# Nanobody interface changes against a YchJ-like NTF2-like domain

The target was a YchJ-like middle NTF2-like domain-containing protein from Micrococcales, possibly a single domain of it. Its site combined an aromatic patch, formed by helices and strands, with an acidic stretch and the C-terminal tail.

Target sequence: MFSDMANRDAADSRDSIATAEGLMRSRFEAYRDGDAAWVLRSWHPSTRPSEVDLGDGPTWRRLQIVDTVAGGEGDTEGVVEFRASYMDDGVAGVMQERSRFVRESGRWFYLDGVVR

Starting nanobody: QVQLVESGGGMVQPGGSLRLSCAASGFTSSDYTDSWVRRAPGKGPEWVSDITGLYGNTWYADSVKGRFTISRDNAKNTLYLQMNSLKPEDTALYYCARQVSISLNMKRHWGQGTQVTVSS

In silico complex, binder last:
Amino acid sequence: MFSDMANRDAADSRDSIATAEGLMRSRFEAYRDGDAAWVLRSWHPSTRPSEVDLGDGPTWRRLQIVDTVAGGEGDTEGVVEFRASYMDDGVAGVMQERSRFVRESGRWFYLDGVVR
Amino acid sequence: QVQLVESGGGMVQPGGSLRLSCAASGFTSSDYTDSWVRRAPGKGPEWVSDITGLYGNTWYADSVKGRFTISRDNAKNTLYLQMNSLKPEDTALYYCARQVSISLNMKRHWGQGTQVTVSS
Repeated sequence: MFSDMANRDAADSRDSIATAEGLMRSRFEAYRDGDAAWVLRSWHPSTRPSEVDLGDGPTWRRLQIVDTVAGGEGDTEGVVEFRASYMDDGVAGVMQERSRFVRESGRWFYLDGVVR
Repeated sequence: QVQLVESGGGMVQPGGSLRLSCAASGFTSSDYTDSWVRRAPGKGPEWVSDITGLYGNTWYADSVKGRFTISRDNAKNTLYLQMNSLKPEDTALYYCARQVSISLNMKRHWGQGTQVTVSS
């Protein structure tokens, strides 16, 4: 039958995300859905791990943005604070992080964060 | 070689108090969330309380709010649960857990548990 050959070199439409908050939402979805490629691609090279293993993480449920500082279309830096709910080993939980983002060459990147 | 070791469990009458401790060792991160989770006989795990991050924000399950207090001594790398006004339904094996994360790359580590029994 017909084989479907995906274009693995295609530009990612998420490269055009205009705000730090938008990037944070896309990263949460990537973690939730096991999209390690986007997790790595959206991570700033200076802080990026060489790989990520999403197979032994929690099951992510919902994201709530609780604060933002800058990170708009005209900015080159932004902060997004969020709460993320999850299920891990049968236990529900919530984590909260205040994350820094930077924009370089027209693209937003996750830089780092502090757990709140 | 990370390790969490609970202590301080025991038998206590209803209305009594206990203080649980959890000694952490081998962790290299300083930005983590510590939790107490309990498992009553024949039941699944029930989240009790969190203390989060370097700022130490605290969160409680409704069933323990006002009776239990979570705290942490970062210098001693030790987590505590002060349990007051104990009820028979608080009888459970109490576990501490430490969650270490970089972004949403998260790993949770568990202790062995300490038994709390509330009965007359």

Numbering is sequential along each chain and follows no antibody scheme. All structures and binding effects here came from computation, not experiment.

Initially, the binder's CDR3 lay against target Phe28, Tyr31, Trp43, Trp60, Phe82 and Tyr86. CDR1 and CDR2 met the target's tail, Val114 to Arg116, and the framework touched target Val91. Each design was made from the best one so far, called the reference.

Design 1. The swap p.Tyr55Asp replaced a CDR2 ring that rested on target Arg116. Binding was examined, and the result was a predicted loss relative to the reference. Aspartate made no lasting contact, although binder Lys107 gained a salt bridge to target Asp56. A complementary charge apparently could not replace the ring's packing against arginine.

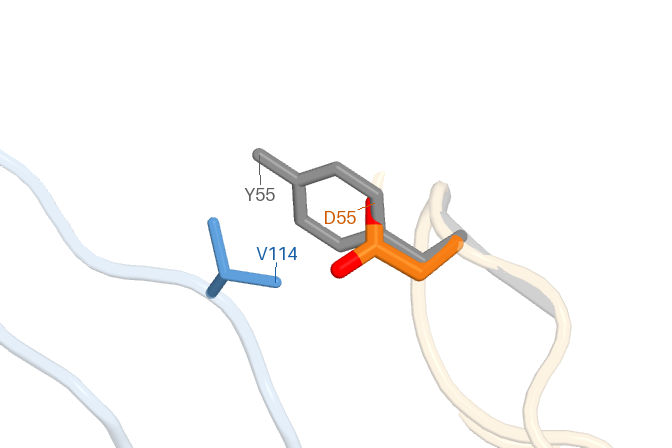
The p.Tyr55Asp swap near target Val114, with the old binder laid onto the new pose, the old side chain gray, the new one orange and the target blue. Each close-up shows one of several predicted models, with close polar atoms joined by dashes; some don't hold up in repeat predictions, and the text doesn't count them.

Design 2. In CDR2, p.Asn57Met removed a hydrogen bond to the backbone of target Arg116. The model indicated impaired binding. Methionine found no stable partner, while binder Tyr55 and Ser103 lost their packing on target Arg116 and Trp43, respectively. A short polar group here probably helped position the tail.

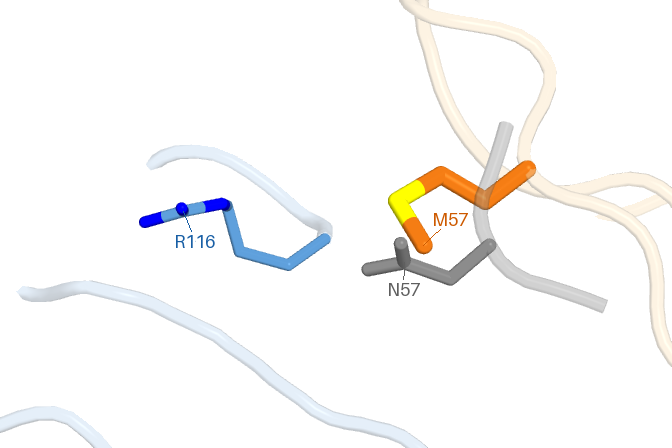
The p.Asn57Met swap beside target Arg116.

Design 3. This combined p.Tyr55Val, p.Leu104Gly and p.Asn105Phe. Tyr55 had touched target Arg116; in CDR3, Leu104 had nestled among target Phe28, Tyr31, Trp60, Phe82 and Met95, and Asn105 had hydrogen-bonded to target Tyr31. Predicted binding fell far below the reference, and the binder could not be placed reliably. Emptying the aromatic pocket was a plausible cause, but the swaps were not separated.

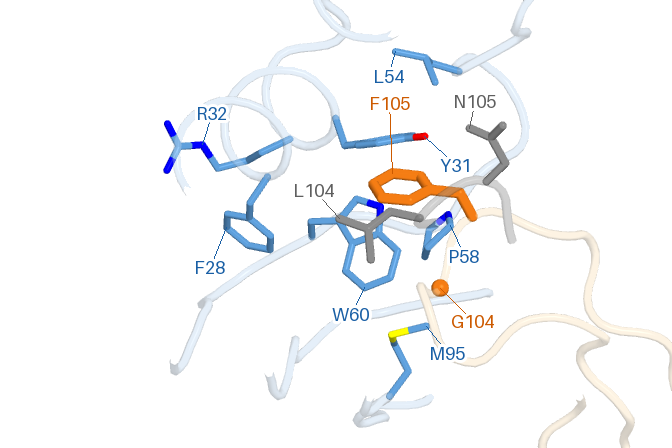
The p.Asn105Phe and p.Leu104Gly swaps, laid onto the earlier pose near target Phe28, Tyr31 and Trp60.

Design 4. The swap p.Thr52Asn changed a CDR2 residue hydrogen-bonded to the backbone of target Arg116. With asparagine present, the binder's hold was predicted to loosen sharply. No trustworthy complex emerged, suggesting that polarity alone could not substitute for threonine's compact, branched shape.

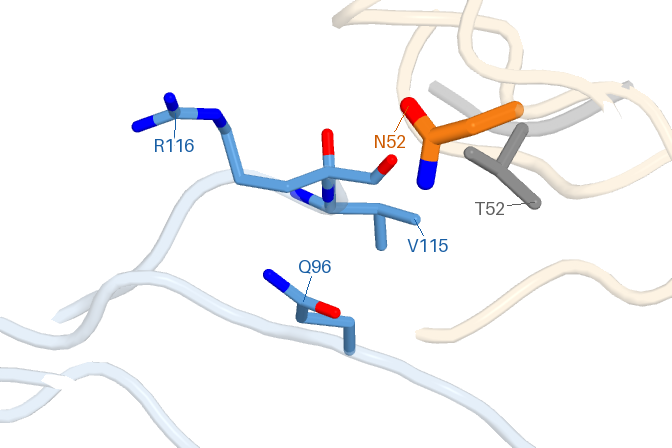
The p.Thr52Asn swap, laid onto the earlier pose near target Val115 and Arg116.

Design 5. Next, p.Thr52Trp exchanged the same threonine, and its bond to the tail, for a large aromatic group. The computed result was a heavy loss of binding. Again the placement was uncertain, so contacts offered no explanation, though both replacements may have been too large.

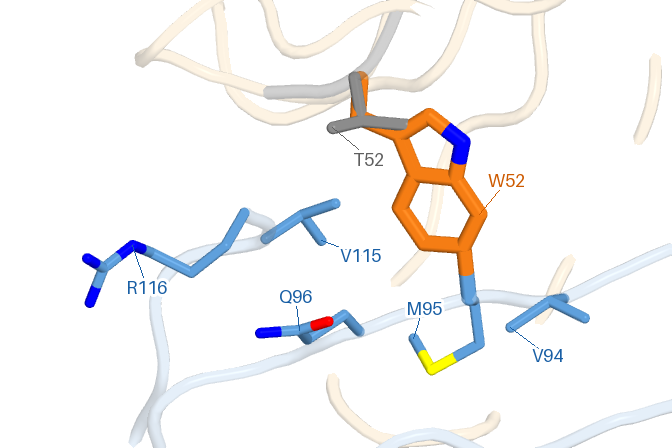
The p.Thr52Trp swap near target Met95, Gln96, Val115 and Arg116.

Design 6. In CDR3, p.Ile102Arg replaced a side chain lying against target Trp43. The model returned improved binding, and this became the reference. Arginine retained that contact, reached target Pro49 and hydrogen-bonded to the backbone of target Thr47. Its hydrocarbon stem and polar tip seemed useful, at least in this background.

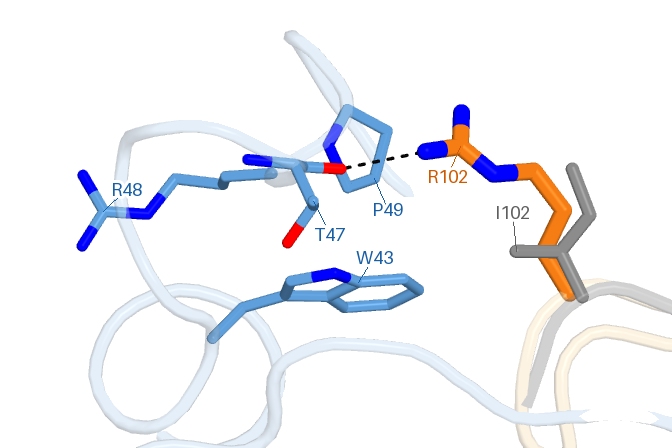
The p.Ile102Arg swap with target Trp43, Thr47 and Pro49.

Design 7. The CDR3 swap p.Gln99Arg altered a hydrogen-bond partner of target Tyr86. The variant outperformed the reference in predicted binding and was carried forward. Arginine leaned on target Met95 instead, so its longer reach may have supplied useful packing.

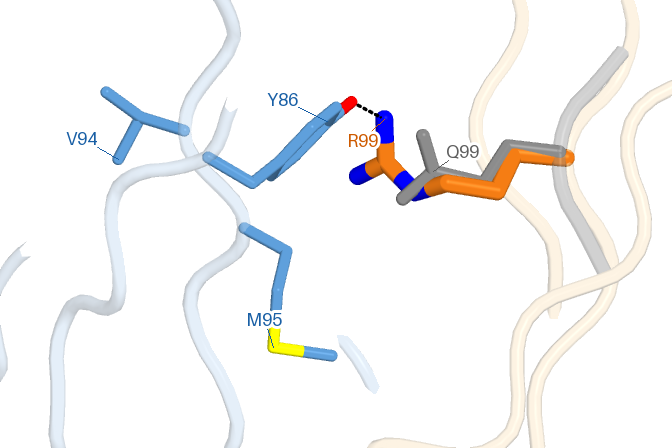
The p.Gln99Arg swap with target Tyr86, Val94 and Met95.

Design 8. With p.Ser103Leu, CDR3 gave up a serine that hydrogen-bonded to target Arg27 and sat against target Tyr31, Trp43 and Tyr110. Given this swap, the hold was expected to weaken greatly. No dependable binding geometry was found. Leucine lacked the hydroxyl and probably crowded the surrounding rings.

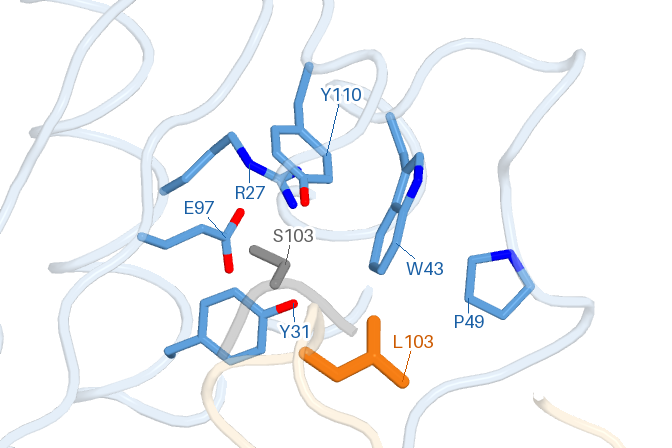
The p.Ser103Leu swap among target Arg27, Tyr31, Trp43 and Tyr110.

Design 9. The swap p.Ser101His enlarged a CDR3 residue that only grazed target Met95 and Val115. The result was a predicted gain in binding, making this the reference. Histidine packed against Val115, perhaps filling spare room. Elsewhere, binder Leu54 met target Val114, binder Arg99 formed a salt bridge with target Asp88, and binder Arg108 traded a hydrogen bond to target Tyr86 for contact with Asp88.

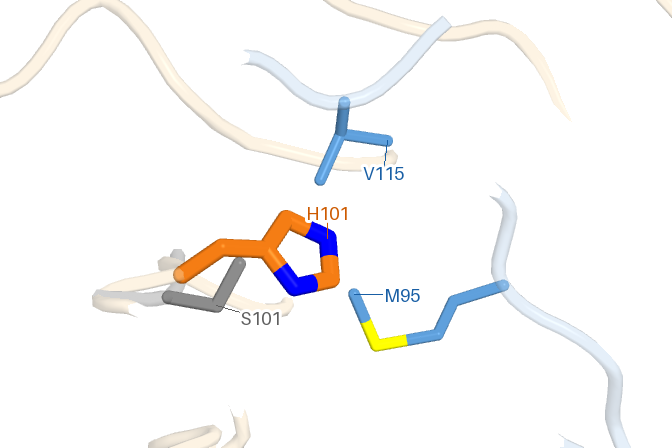
The p.Ser101His swap with target Met95 and Val115.

Design 10. Then p.His101Ile replaced that ring against target Val115. The model reported severely impaired binding. Isoleucine still touched Val115, and binder Met106 gained target Met95, but binder Asp31 lost its hydrogen bond and packing with Val115, and binder Thr52 stopped packing on target Arg116. The branched side chain may have disturbed the tail's seating.

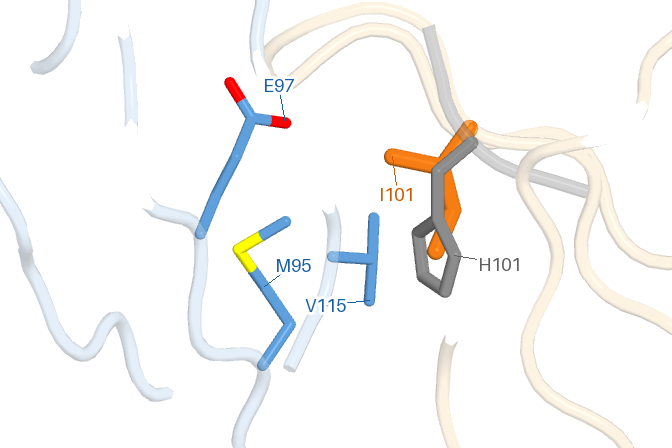
The p.His101Ile swap near target Met95, Glu97 and Val115.

Design 11. Here p.Asp31Asn, p.Asn57Ser and p.Arg108Thr came together, one in each CDR. Asp31 had contacted target Val114 and Val115, Asn57 had bonded to target Arg116, and Arg108 had formed salt bridges with target Asp88 and Asp89. Predicted binding surpassed the reference, and all three were kept. Asn31 hydrogen-bonded to the target backbone at Gly113 and Val115, Ser57 preserved the Arg116 backbone bond, and Thr108 hydrogen-bonded to Asp88. The backbone of binder Leu104 also gained a bond to target Trp60. An amide can donate as well as accept hydrogen bonds, which plausibly suited the exposed strand, but no single swap could be credited.

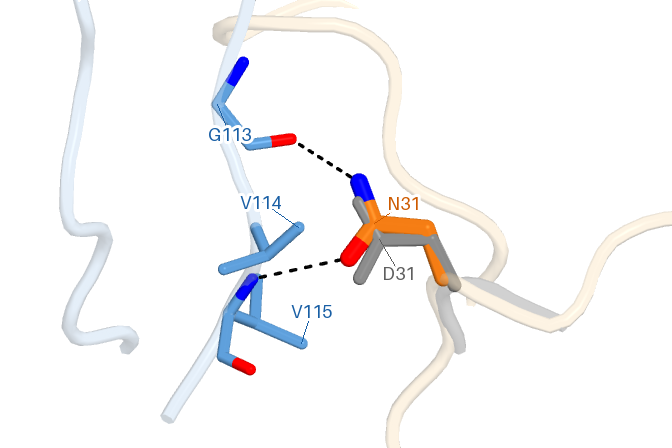
The p.Asp31Asn swap along target Gly113, Val114 and Val115.

Design 12. This joined p.Tyr55Asp, p.Ser103Gly and p.Met106Leu. Tyr55 had covered target Val114 and Arg116, Ser103 had bonded to target Arg27, and Met106 in CDR3 had touched target Pro58, Tyr86 and Asp88. With these present, the modelled hold loosened greatly. Asp55 and Leu106 still made contacts, but Gly103 scarcely did, and the salt bridge from binder Arg99 to target Asp88 disappeared. Losing both ring and hydroxyl probably contributed.

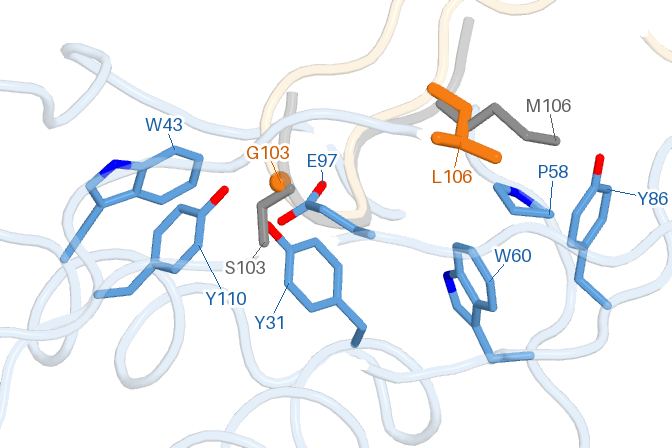
The p.Ser103Gly and p.Met106Leu swaps near target Tyr31, Trp43, Trp60 and Tyr86.

Design 13. The swaps were p.Leu54Ile, p.His101Ser and p.Ser103Gly. Leu54 in CDR2 had touched target Val114, His101 had lain against target Met95 and Val115, and Ser103 had bonded to target Arg27. The calculation gave a large loss of binding. Ile54 kept its contact, Ser101 merely brushed Val115, and Gly103 bonded through its backbone to target Tyr110 instead. The smaller CDR3 residues may have left the interface underfilled.

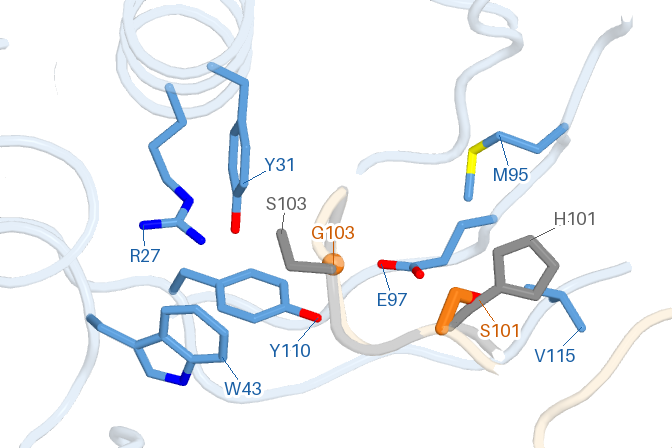
The p.Ser103Gly and p.His101Ser swaps near target Arg27, Met95, Tyr110 and Val115.

Design 14. The swap p.Leu104Tyr changed the residue in the target's aromatic pocket. The model's answer was reduced binding. Tyrosine kept the same partners and added target Arg27, so the contacts did not explain the loss. Its bulk or hydroxyl may have been awkward to bury.

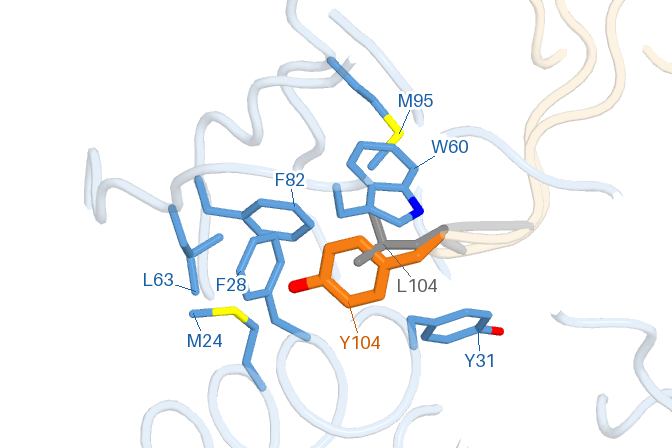
The p.Leu104Tyr swap among target Phe28, Tyr31, Trp60 and Phe82.

Design 15. The reversal p.Arg102Ile removed the arginine spanning target Trp43, Thr47 and Pro49. Predicted binding roughly paralleled the reference, which kept arginine. Isoleucine touched only Trp43, suggesting that the extra reach mattered less once the surrounding interface had changed.

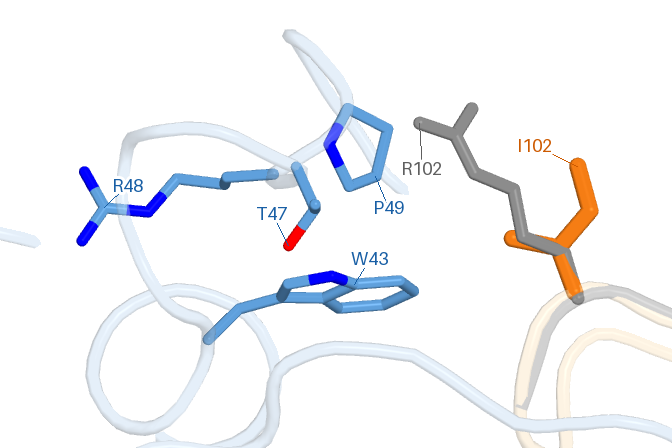
The p.Arg102Ile swap with target Trp43, Thr47 and Pro49.

Design 16. This combined p.Ser103Gly, p.Met106Leu and p.Lys107Arg in CDR3. Ser103 had bonded to target Arg27, Met106 had touched target Pro58, Tyr86 and Asp88, and Lys107 had skimmed target Asp56. With all three in place, the hold was predicted to slacken. Gly103 made only glancing contacts, Leu106 exchanged Asp88 for target Trp60, and Arg107 found no regular partner. Binder Arg99 also lost its salt bridge, as in every glycine-bearing variant at 103, hinting that serine supported the loop.

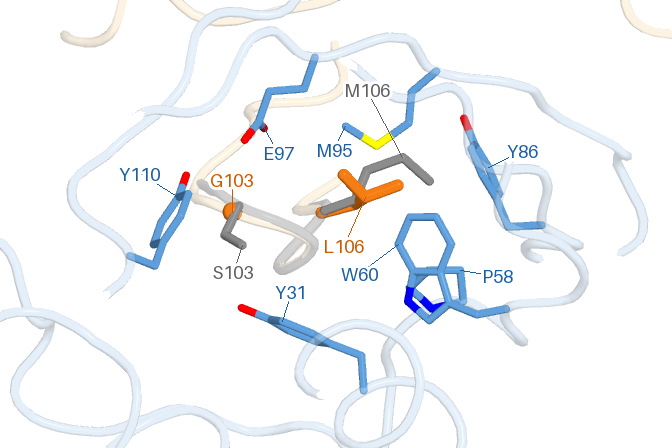
The p.Met106Leu and p.Ser103Gly swaps near target Pro58, Trp60, Tyr86 and Tyr110.

Design 17. The swap p.Leu104Asn put a similarly sized polar group in place of the leucine among target Phe28, Tyr31, Trp60, Phe82 and Met95. The result was a steep predicted loss of binding. Asparagine retained only Tyr31 and Phe82, and binder Asn105 and Arg99 lost hydrogen bonds to target Tyr31 and Tyr86, respectively. This hydrophobic pocket probably offered little return for stripping water from an amide.

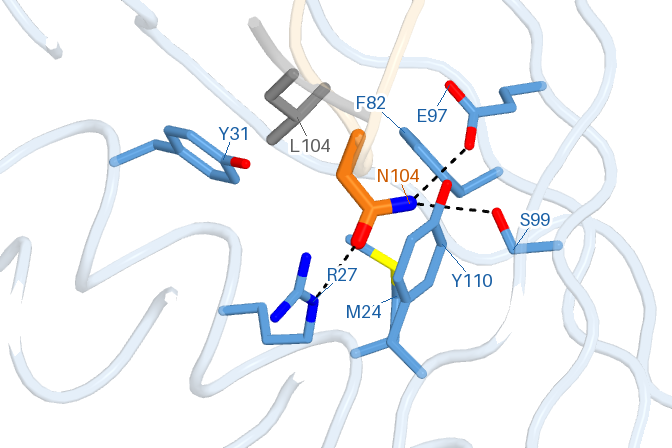
The p.Leu104Asn swap near target Arg27, Tyr31 and Phe82.

Design 18. In CDR1, p.Asn31Tyr replaced the amide bonded to the backbone of target Gly113 and Val115. The model showed much weaker binding. The new tyrosine hardly reached Gly113, and binder Met106 lost contact with target Asp88. A bulky ring presumably could not reproduce the amide's close pairing with the strand.

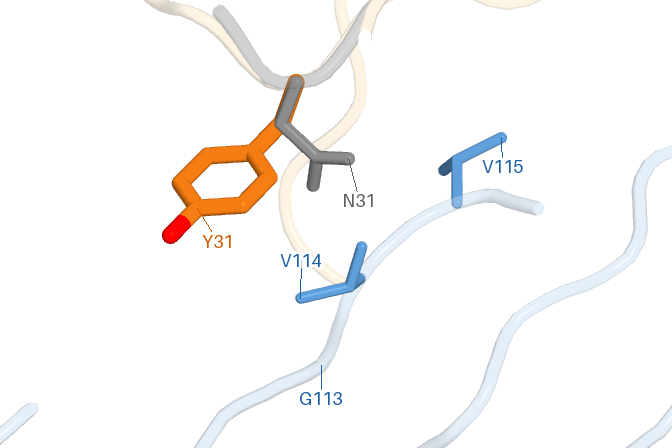
The p.Asn31Tyr swap along target Gly113, Val114 and Val115.

The best overall was design 11, with a confidently modelled interface and far better predicted binding than the start. It carried p.Asp31Asn, p.Asn57Ser, p.Gln99Arg, p.Ser101His, p.Ile102Arg and p.Arg108Thr.

Final nanobody: QVQLVESGGGMVQPGGSLRLSCAASGFTSSNYTDSWVRRAPGKGPEWVSDITGLYGSTWYADSVKGRFTISRDNAKNTLYLQMNSLKPEDTALYYCARRVHRSLNMKTHWGQGTQVTVSS

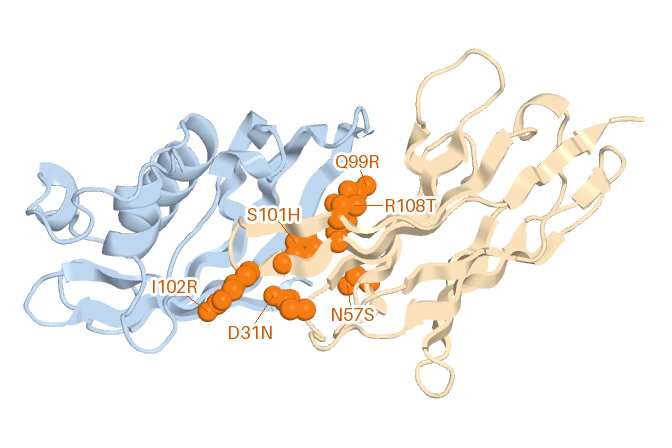
The final complex, with the target pale blue, the binder pale orange and side chains that differ from the start as orange spheres.

At the target's aromatic patch, the predictions favored a medium-sized aliphatic residue at binder 104, leucine, flanked by the small hydrogen-bonding Ser103 and Asn105. They preferred histidine at binder 101 against target Met95 and Val115, and arginine at binder 99 beside target Tyr86 and Asp88. Binder 102 ultimately accepted either arginine or isoleucine against target Trp43.

Along the target's tail, they favored compact polar side chains at binder 31, 52 and 57, with 31 and 57 bonding to backbone and binder Tyr55 supplying packing. They disfavored added bulk at binder 31, 52 or 103, methionine at 57, aspartate at 55, isoleucine at 101, and either an amide or a phenol at 104.